# Minibinder design against the Leviviricetes coat protein

Target, Leviviricetes coat protein: MSITSPISVVIGGTTWLLNKINNDAYGSEYFGSGADSEVTMKIRHTREKALADGTSYDRHNVEIRETVYPTDTSPQLERHCYVVLRNKRNDDKTAVVDTWEGLVDFLTDAHLADLAAWVN

Starting minibinder: PSPAEIALEQRYENNMRNFYQQYDQNMRGMSPEQQEAYRKEFAAFMAQQERLYAEARQRYAAERRALQQ

Computed backbone of the complex, before any changes:
């Protein structure tokens, strides 16, 4: 089972359909271009090297990048966000996801605006 | 037209072609129920894209005019 193509995301009230442009057994890349910008989403899974005691973590990276096209008066710019999610191999997946959801739920529109304004 | 306006129209032509090519590829992997939902979603997406390009054309032209003063 895999995440289907296209991925639908909403940015500033605009719906983006991001189509899979690359994939392998451990990751995928999605892309969409619009009038003013283009968006890439990357998903990657990695198994971290085991520690000396045999403990191993899995890593899941989800990244979104918007590249805003230059205009006659404005240069190209990028907007970038990524999340790295880690879980110990064989941990209780429900408990792991609950922890991840705590951070995701904290990232409300108001808190994201606060972060952009350097509020902590 | 300005370089930004030329680039916008080139993006429009290329993207419209690519959107339909991707639509066809995505449909091939779908059940009939998935295809019906996707068709509606894609139609709304295309309508939105046409509006966004029309708006961008207006903004880029206004920006060009402002620079010429």
């Amino acid at each position: 089972m895999s995440i289907t193509s296209p991925i639908s995301v909403v940015i500033g009230g605009t719906t983006w359909l991001l189509n899979k442009i690359n994939n392998d057994a451990y990751g995928s890349e999605y892309f969409g271009s619009g009038a003013d910008s283009e968006v890439t989403m990357k998903i990657r899974h990695t198994r971290e090297k085991a520690l000396a005691d045999g403990t191993s973590y899995d890593r899941h990276n989800v990244e979104i990048r918007e590249t805003v096209y230059p205009t006659d008066t404005s240069p190209q710019l990028e907007r970038h966000c990524y999340v790295v999610l880690r879980n110990k191999r064989n941990d209780d997946k429900t408990a792991v996801v609950d922890t991840w959801e705590g951070l995701v739920d904290f990232l409300t529109d108001a808190h994201l605006a606060d972060l952009a304004a350097w509020v902590n | 037209p300005s370089p930004a306006e030329i680039a916008l129209e080139q993006r429009y032509e290329n993207n419209m072609r690519n959107f339909y090519q991707q639509y066809d590829q995505n449909m091939r992997g779908m059940s009939p129920e998935q295809q019906e939902a996707y068709r509606k979603e894609f139609a709304a997406f295309m309508a939105q894209q046409e509006r966004l390009y029309a708006e961008a054309r207006q903004r880029y032209a206004a920006e060009r005019r402002a620079l010429q003063q």

Nothing here is measured in a lab: structures and outcomes alike are computed predictions.

## The target's Leu17 strand and Ala35 loop

Glu41Gln changes a residue on the binder's helix 2 that hydrogen-bonds to target Ser8 and rests against target Leu17. The variant is predicted to bind the target better than the starting design and becomes the current lead. Gln41 keeps the Leu17 contact but loses the hydrogen bond, so the gain may come from removing a charge beside a hydrophobic side chain.

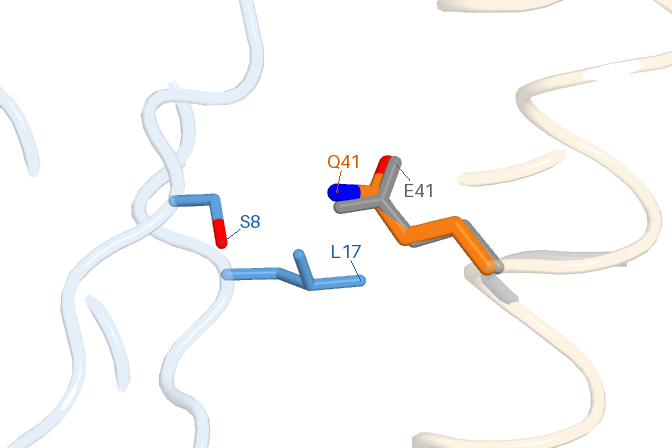
Glu41Gln, with the old side chain in gray, the new one in orange, and target Ser8 and Leu17 in blue. Dashes in these pictures mark polar contacts in a single prediction; the text counts only contacts that most of the models share.

Arg11Asp replaces a helix 1 arginine that hydrogen-bonds to the backbone of target Ala35 and leans on target Tyr69. In the prediction, the change seems to hurt badly. No reliable bound arrangement emerges, probably because aspartate is short, cannot donate that bond and brings negative charge toward target Asp36.

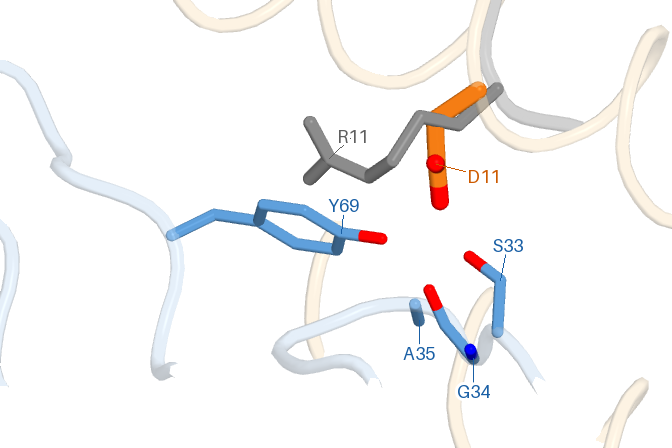
Arg11Asp, overlaid on the earlier pose, with target Ser33, Gly34, Ala35 and Tyr69.

Ala56Ile enlarges a helix 2 residue that only grazes target Ala35 and Asp36. The variant's computed affinity appears far lower than the current lead's. Its placement on the target is uncertain, but a branched side chain plausibly does not fit so close to this loop.

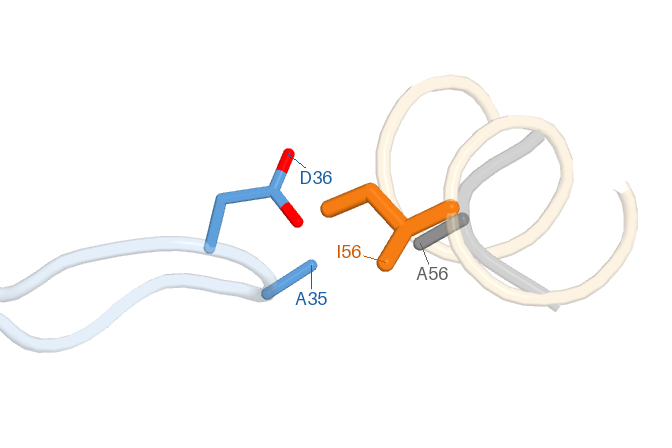
Ala56Ile, overlaid on the earlier pose, with target Ala35 and Asp36.

Arg11Lys keeps the positive charge at the binder position that meets target Ala35 and Tyr69. The expected effect is much weaker binding, and the model cannot settle on a complex. Charge alone seems insufficient: arginine's flat guanidinium group may be needed to bond with the backbone while lying against the tyrosine.

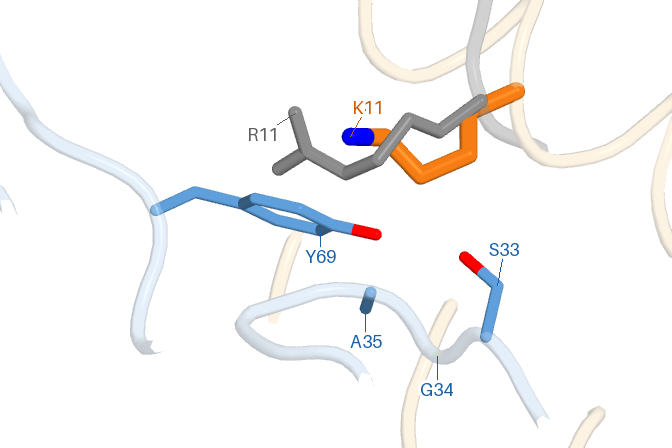
Arg11Lys with target Ser33, Gly34, Ala35 and Tyr69.

## The target's acidic loops and the strands around Thr15 and Asn19

Gln22Thr/Phe42Val/Glu63Asn alters both binder helices. On helix 1, Gln22 rests on target Asn19. On helix 2, Phe42 brushes target Leu17, while Glu63 hydrogen-bonds to target Thr71 and Thr73, close to the like charge of target Asp72. By the model's reckoning, this variant is a far weaker binder than the current lead.

Thr22 gains a hydrogen bond to target Asn19, but Val42 and Asn63 make no lasting contact, and binder Ala4 loses its backbone bond to target Asp72. Loosening the hold on that loop is a plausible cause, though no single mutation can be blamed.

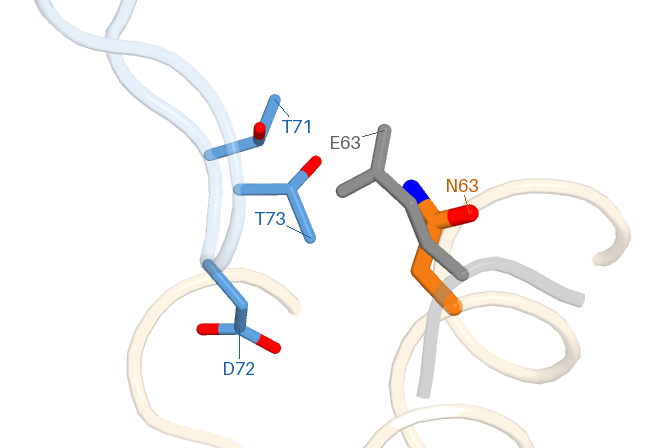
Glu63Asn with target Thr71, Asp72 and Thr73.

Arg59Leu replaces a helix 2 arginine that forms a salt bridge with target Asp36. Introducing it sharply lowers the predicted affinity and leaves no dependable binding mode. Leucine cannot pair with a carboxylate, which probably accounts for part of the loss.

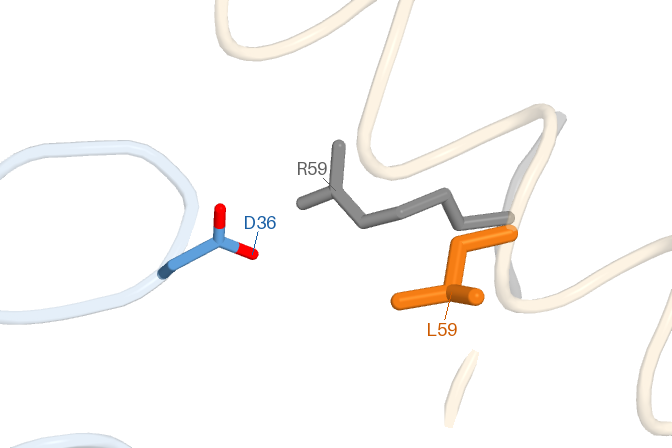
Arg59Leu, overlaid on the earlier pose, with target Asp36.

Phe42Leu shrinks the helix 2 residue that brushes target Leu17. Against this target, the variant is modelled as a worse binder than the current lead. Leu42 still skims Leu17, but contacts change elsewhere. Binder Phe19, Asn26 and Phe45 pick up target Leu17, Ser5 and Trp16, respectively, while binder Ala4 and Asn15 lose hydrogen bonds to target Asp72 and Ser33. The ring at 42 may therefore help position the helices.

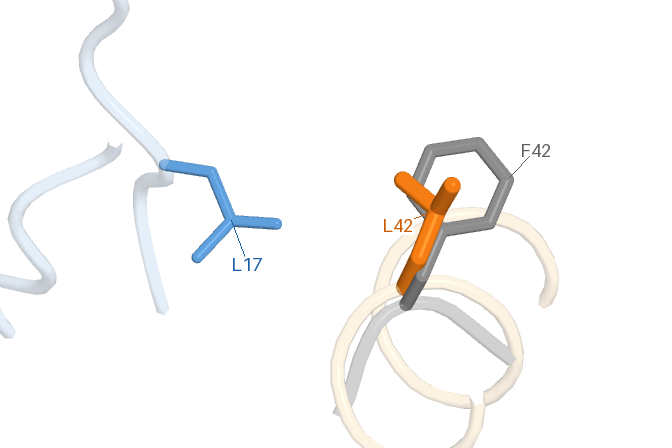
Phe42Leu with target Leu17.

Ala4Ser adds a hydroxyl early in helix 1, where alanine touches target Thr71 and bonds through its backbone to target Asp72. The change seems to do essentially nothing to predicted binding and is not kept. Ser4 retains both contacts and adds hydrogen bonds to Asp72, which perhaps only replace bonds to water.

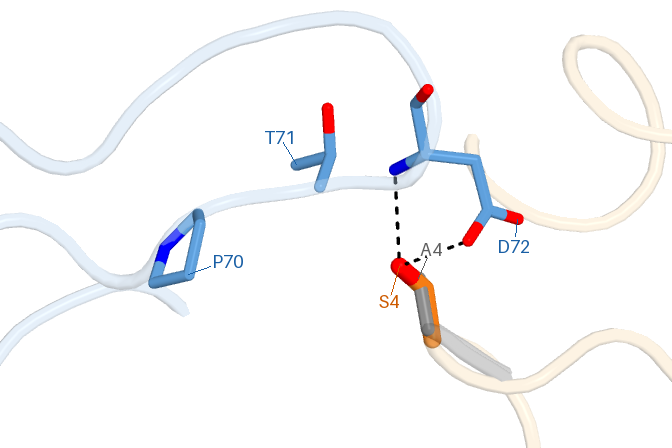
Ala4Ser with target Pro70, Thr71 and Asp72.

Gln48Leu replaces a helix 2 amide that lies against target Thr14 and hydrogen-bonds to the backbone of target Thr15. Modelled affinity appears lower than the current lead's. Leu48 hardly reaches either threonine, suggesting that this strand needs a polar partner for its backbone.

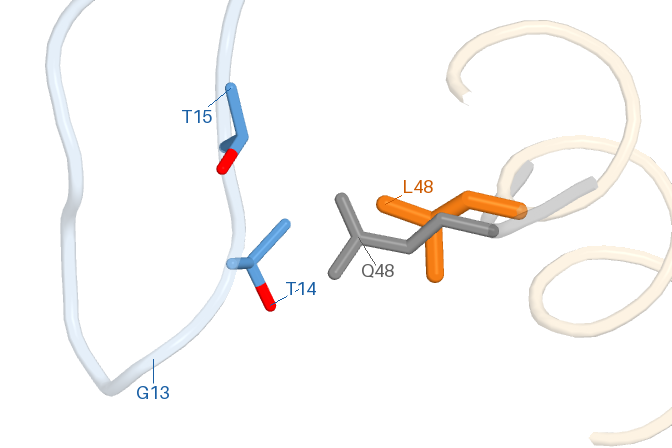
Gln48Leu with target Gly13, Thr14 and Thr15.

Arg59Lys puts a different positive residue at the binder position that pairs with target Asp36. The likely effect, as computed, is that binding gets much weaker. Lys59 still forms the salt bridge, so the contacts do not explain the drop. Arginine's reach or hydrogen-bonding geometry may matter beyond its charge.

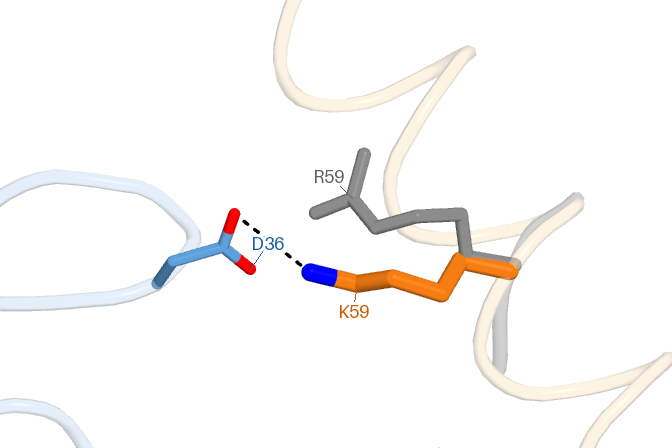
Arg59Lys with target Asp36.

Gln22Pro changes the helix 1 residue that rests on target Asn19. The model rates the variant a far weaker binder than the current lead. Pro22 still touches Asn19, so the likely cause is the helix itself, which proline tends to bend and deprives of a backbone hydrogen bond.

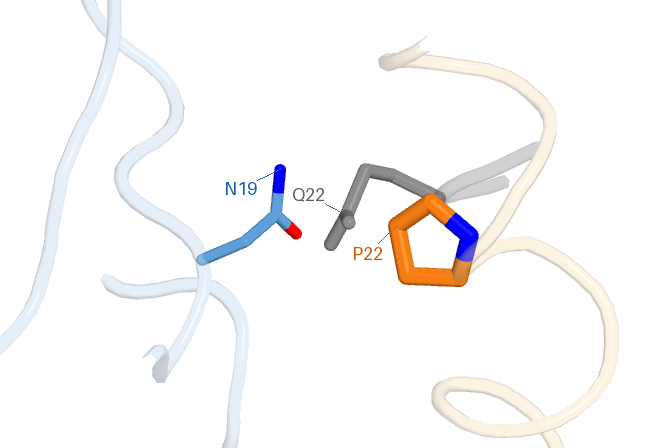
Gln22Pro with target Asn19.

## The target's Ser33–Asp36 stretch and the surface around Asn19

Phe19Tyr adds a hydroxyl to a helix 1 ring that only just reaches target Ser33. Introducing it raises the predicted affinity, and this variant, which also carries Gln41, becomes the current lead. Tyr19 hydrogen-bonds to the Ser33 backbone, while binder Asn15 gives up its own bond to that backbone. The tyrosine may be the better-placed partner.

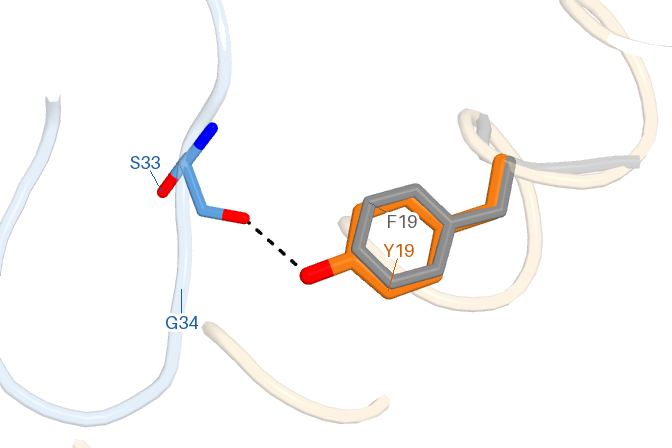
Phe19Tyr with target Ser33 and Gly34.

Tyr53Phe removes the hydroxyl from a helix 2 residue that covers target Gly34 and Ala35 and hydrogen-bonds to the Gly34 backbone. The variant is predicted to bind the target about as well as the current lead, which stays in place. Phe53 keeps the packing, binder Asn15 regains its bond to the target Ser33 backbone, and binder Tyr60 loses one to target Asp36. The ring apparently matters more than the hydroxyl.

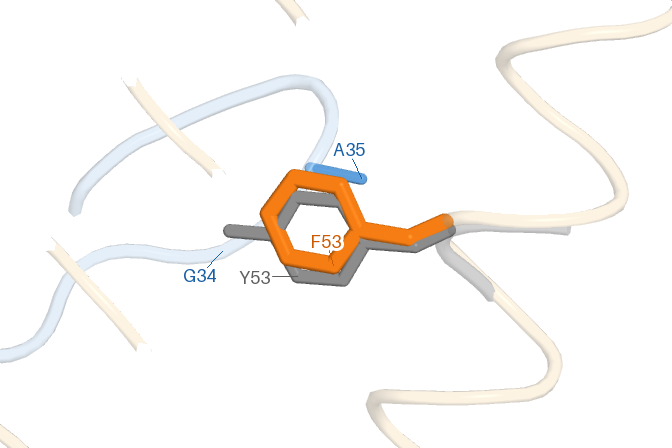
Tyr53Phe with target Gly34 and Ala35.

Gln22Ala trims the binder side chain beside target Asn19 to a methyl group. The change seems to make no real difference to computed binding, and the current lead stands. Ala22 still meets Asn19, with a few contacts shifting elsewhere, so the glutamine's amide looks dispensable.

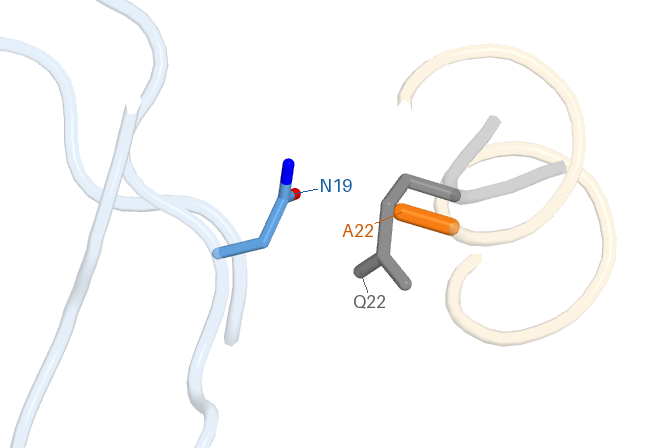
Gln22Ala with target Asn19.

Gln49Glu places a negative charge on helix 2, where glutamine lightly touches target Thr15 and Gly34. Predicted affinity appears far lower than the current lead's. Glu49 has no consistent target contact, and contacts alone do not explain so large a loss. An unpaired charge at the interface may be costly to remove from water.

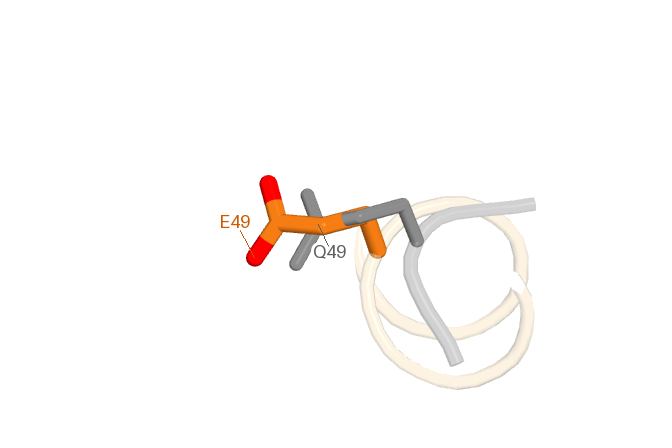
Gln49Glu, with the earlier binder overlaid on the new pose and no target residue near enough to draw.

Gln22Trp puts a large aromatic group at the binder position next to target Asn19. Binding is expected to get neither stronger nor weaker, and the mutation is not kept. Trp22 spreads over target Asn19, Ile21 and Phe31, which suggests that extra contact here is tolerated but adds little.

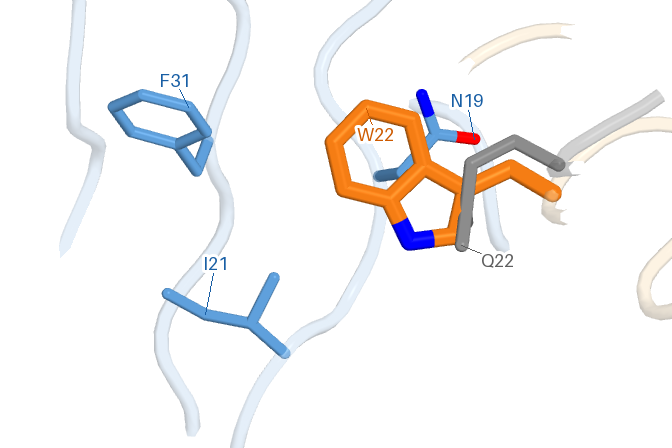
Gln22Trp with target Asn19, Ile21 and Phe31.

Gln22Ala/Tyr53Phe/Tyr60Arg revisits the binder positions facing target Asn19 and Gly34–Ala35. It also replaces Tyr60 on helix 2, which hydrogen-bonds to target Asp36 and leans on target Thr71. By the model's reckoning, the variant is a stronger binder than the current lead, and all three mutations are kept.

Ala22 and Phe53 preserve their packing, while Arg60 stays against target Thr71 and joins binder Arg59 in a salt bridge with target Asp36. Since the other two mutations are neutral individually, this bridge is the likeliest source of the gain, although Tyr60Arg is not tested alone.

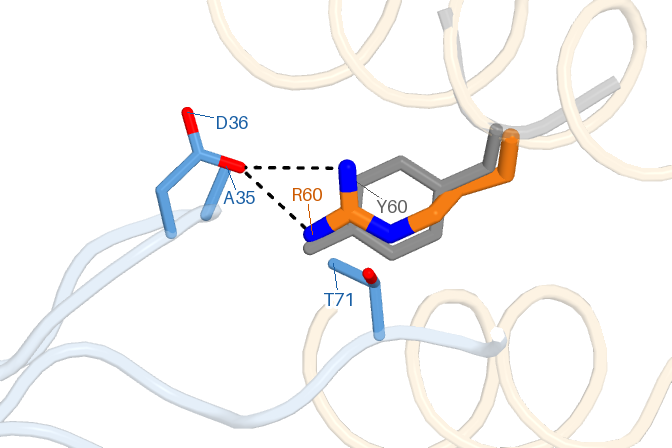
Tyr60Arg with target Ala35, Asp36 and Thr71.

## The whole interface

The best design carries Phe19Tyr/Gln22Ala/Glu41Gln/Tyr53Phe/Tyr60Arg. Its interface is modelled with confidence, and it is predicted to bind far better than the starting design.

Final sequence: PSPAEIALEQRYENNMRNYYQAYDQNMRGMSPEQQEAYRKQFAAFMAQQERLFAEARQRRAAERRALQQ

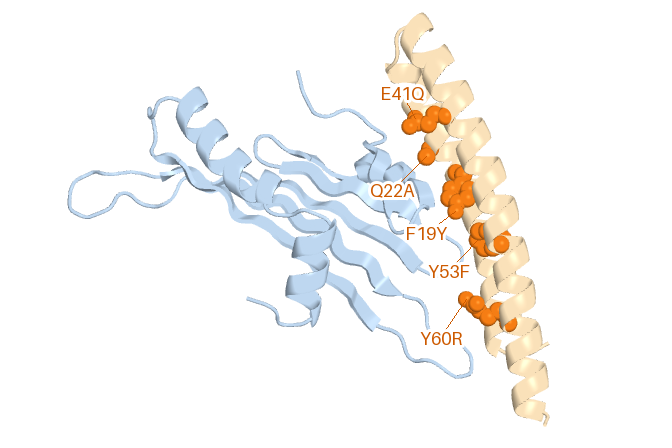
The final complex, with the target in pale blue, the binder in pale orange and the side chains that differ from the start as orange spheres.

The predictions favor a binder that holds the target's Ser33–Asp36 stretch with arginines at 11 and 59, probably another at 60, and a tyrosine at 19 to bond with the backbone. An aromatic ring at binder position 53 and a small residue at 56 suit the same loop.

Along the target's Thr14–Leu17 strand, they favor neutral amides at binder positions 41, 48 and 49, with phenylalanine at 42. Binder Phe45 on target Leu17 and binder Glu63 on the target's Thr71–Thr73 loop also form part of the interface, though neither is tested alone. Binder position 4 accepts alanine or serine, and 22 accepts side chains as different as alanine and tryptophan.

The predictions argue against acidic residues at binder positions 11, 41 and 49, lysine in place of arginine at 11 or 59, leucine at 42, 48 or 59, added bulk at 56, and proline at 22.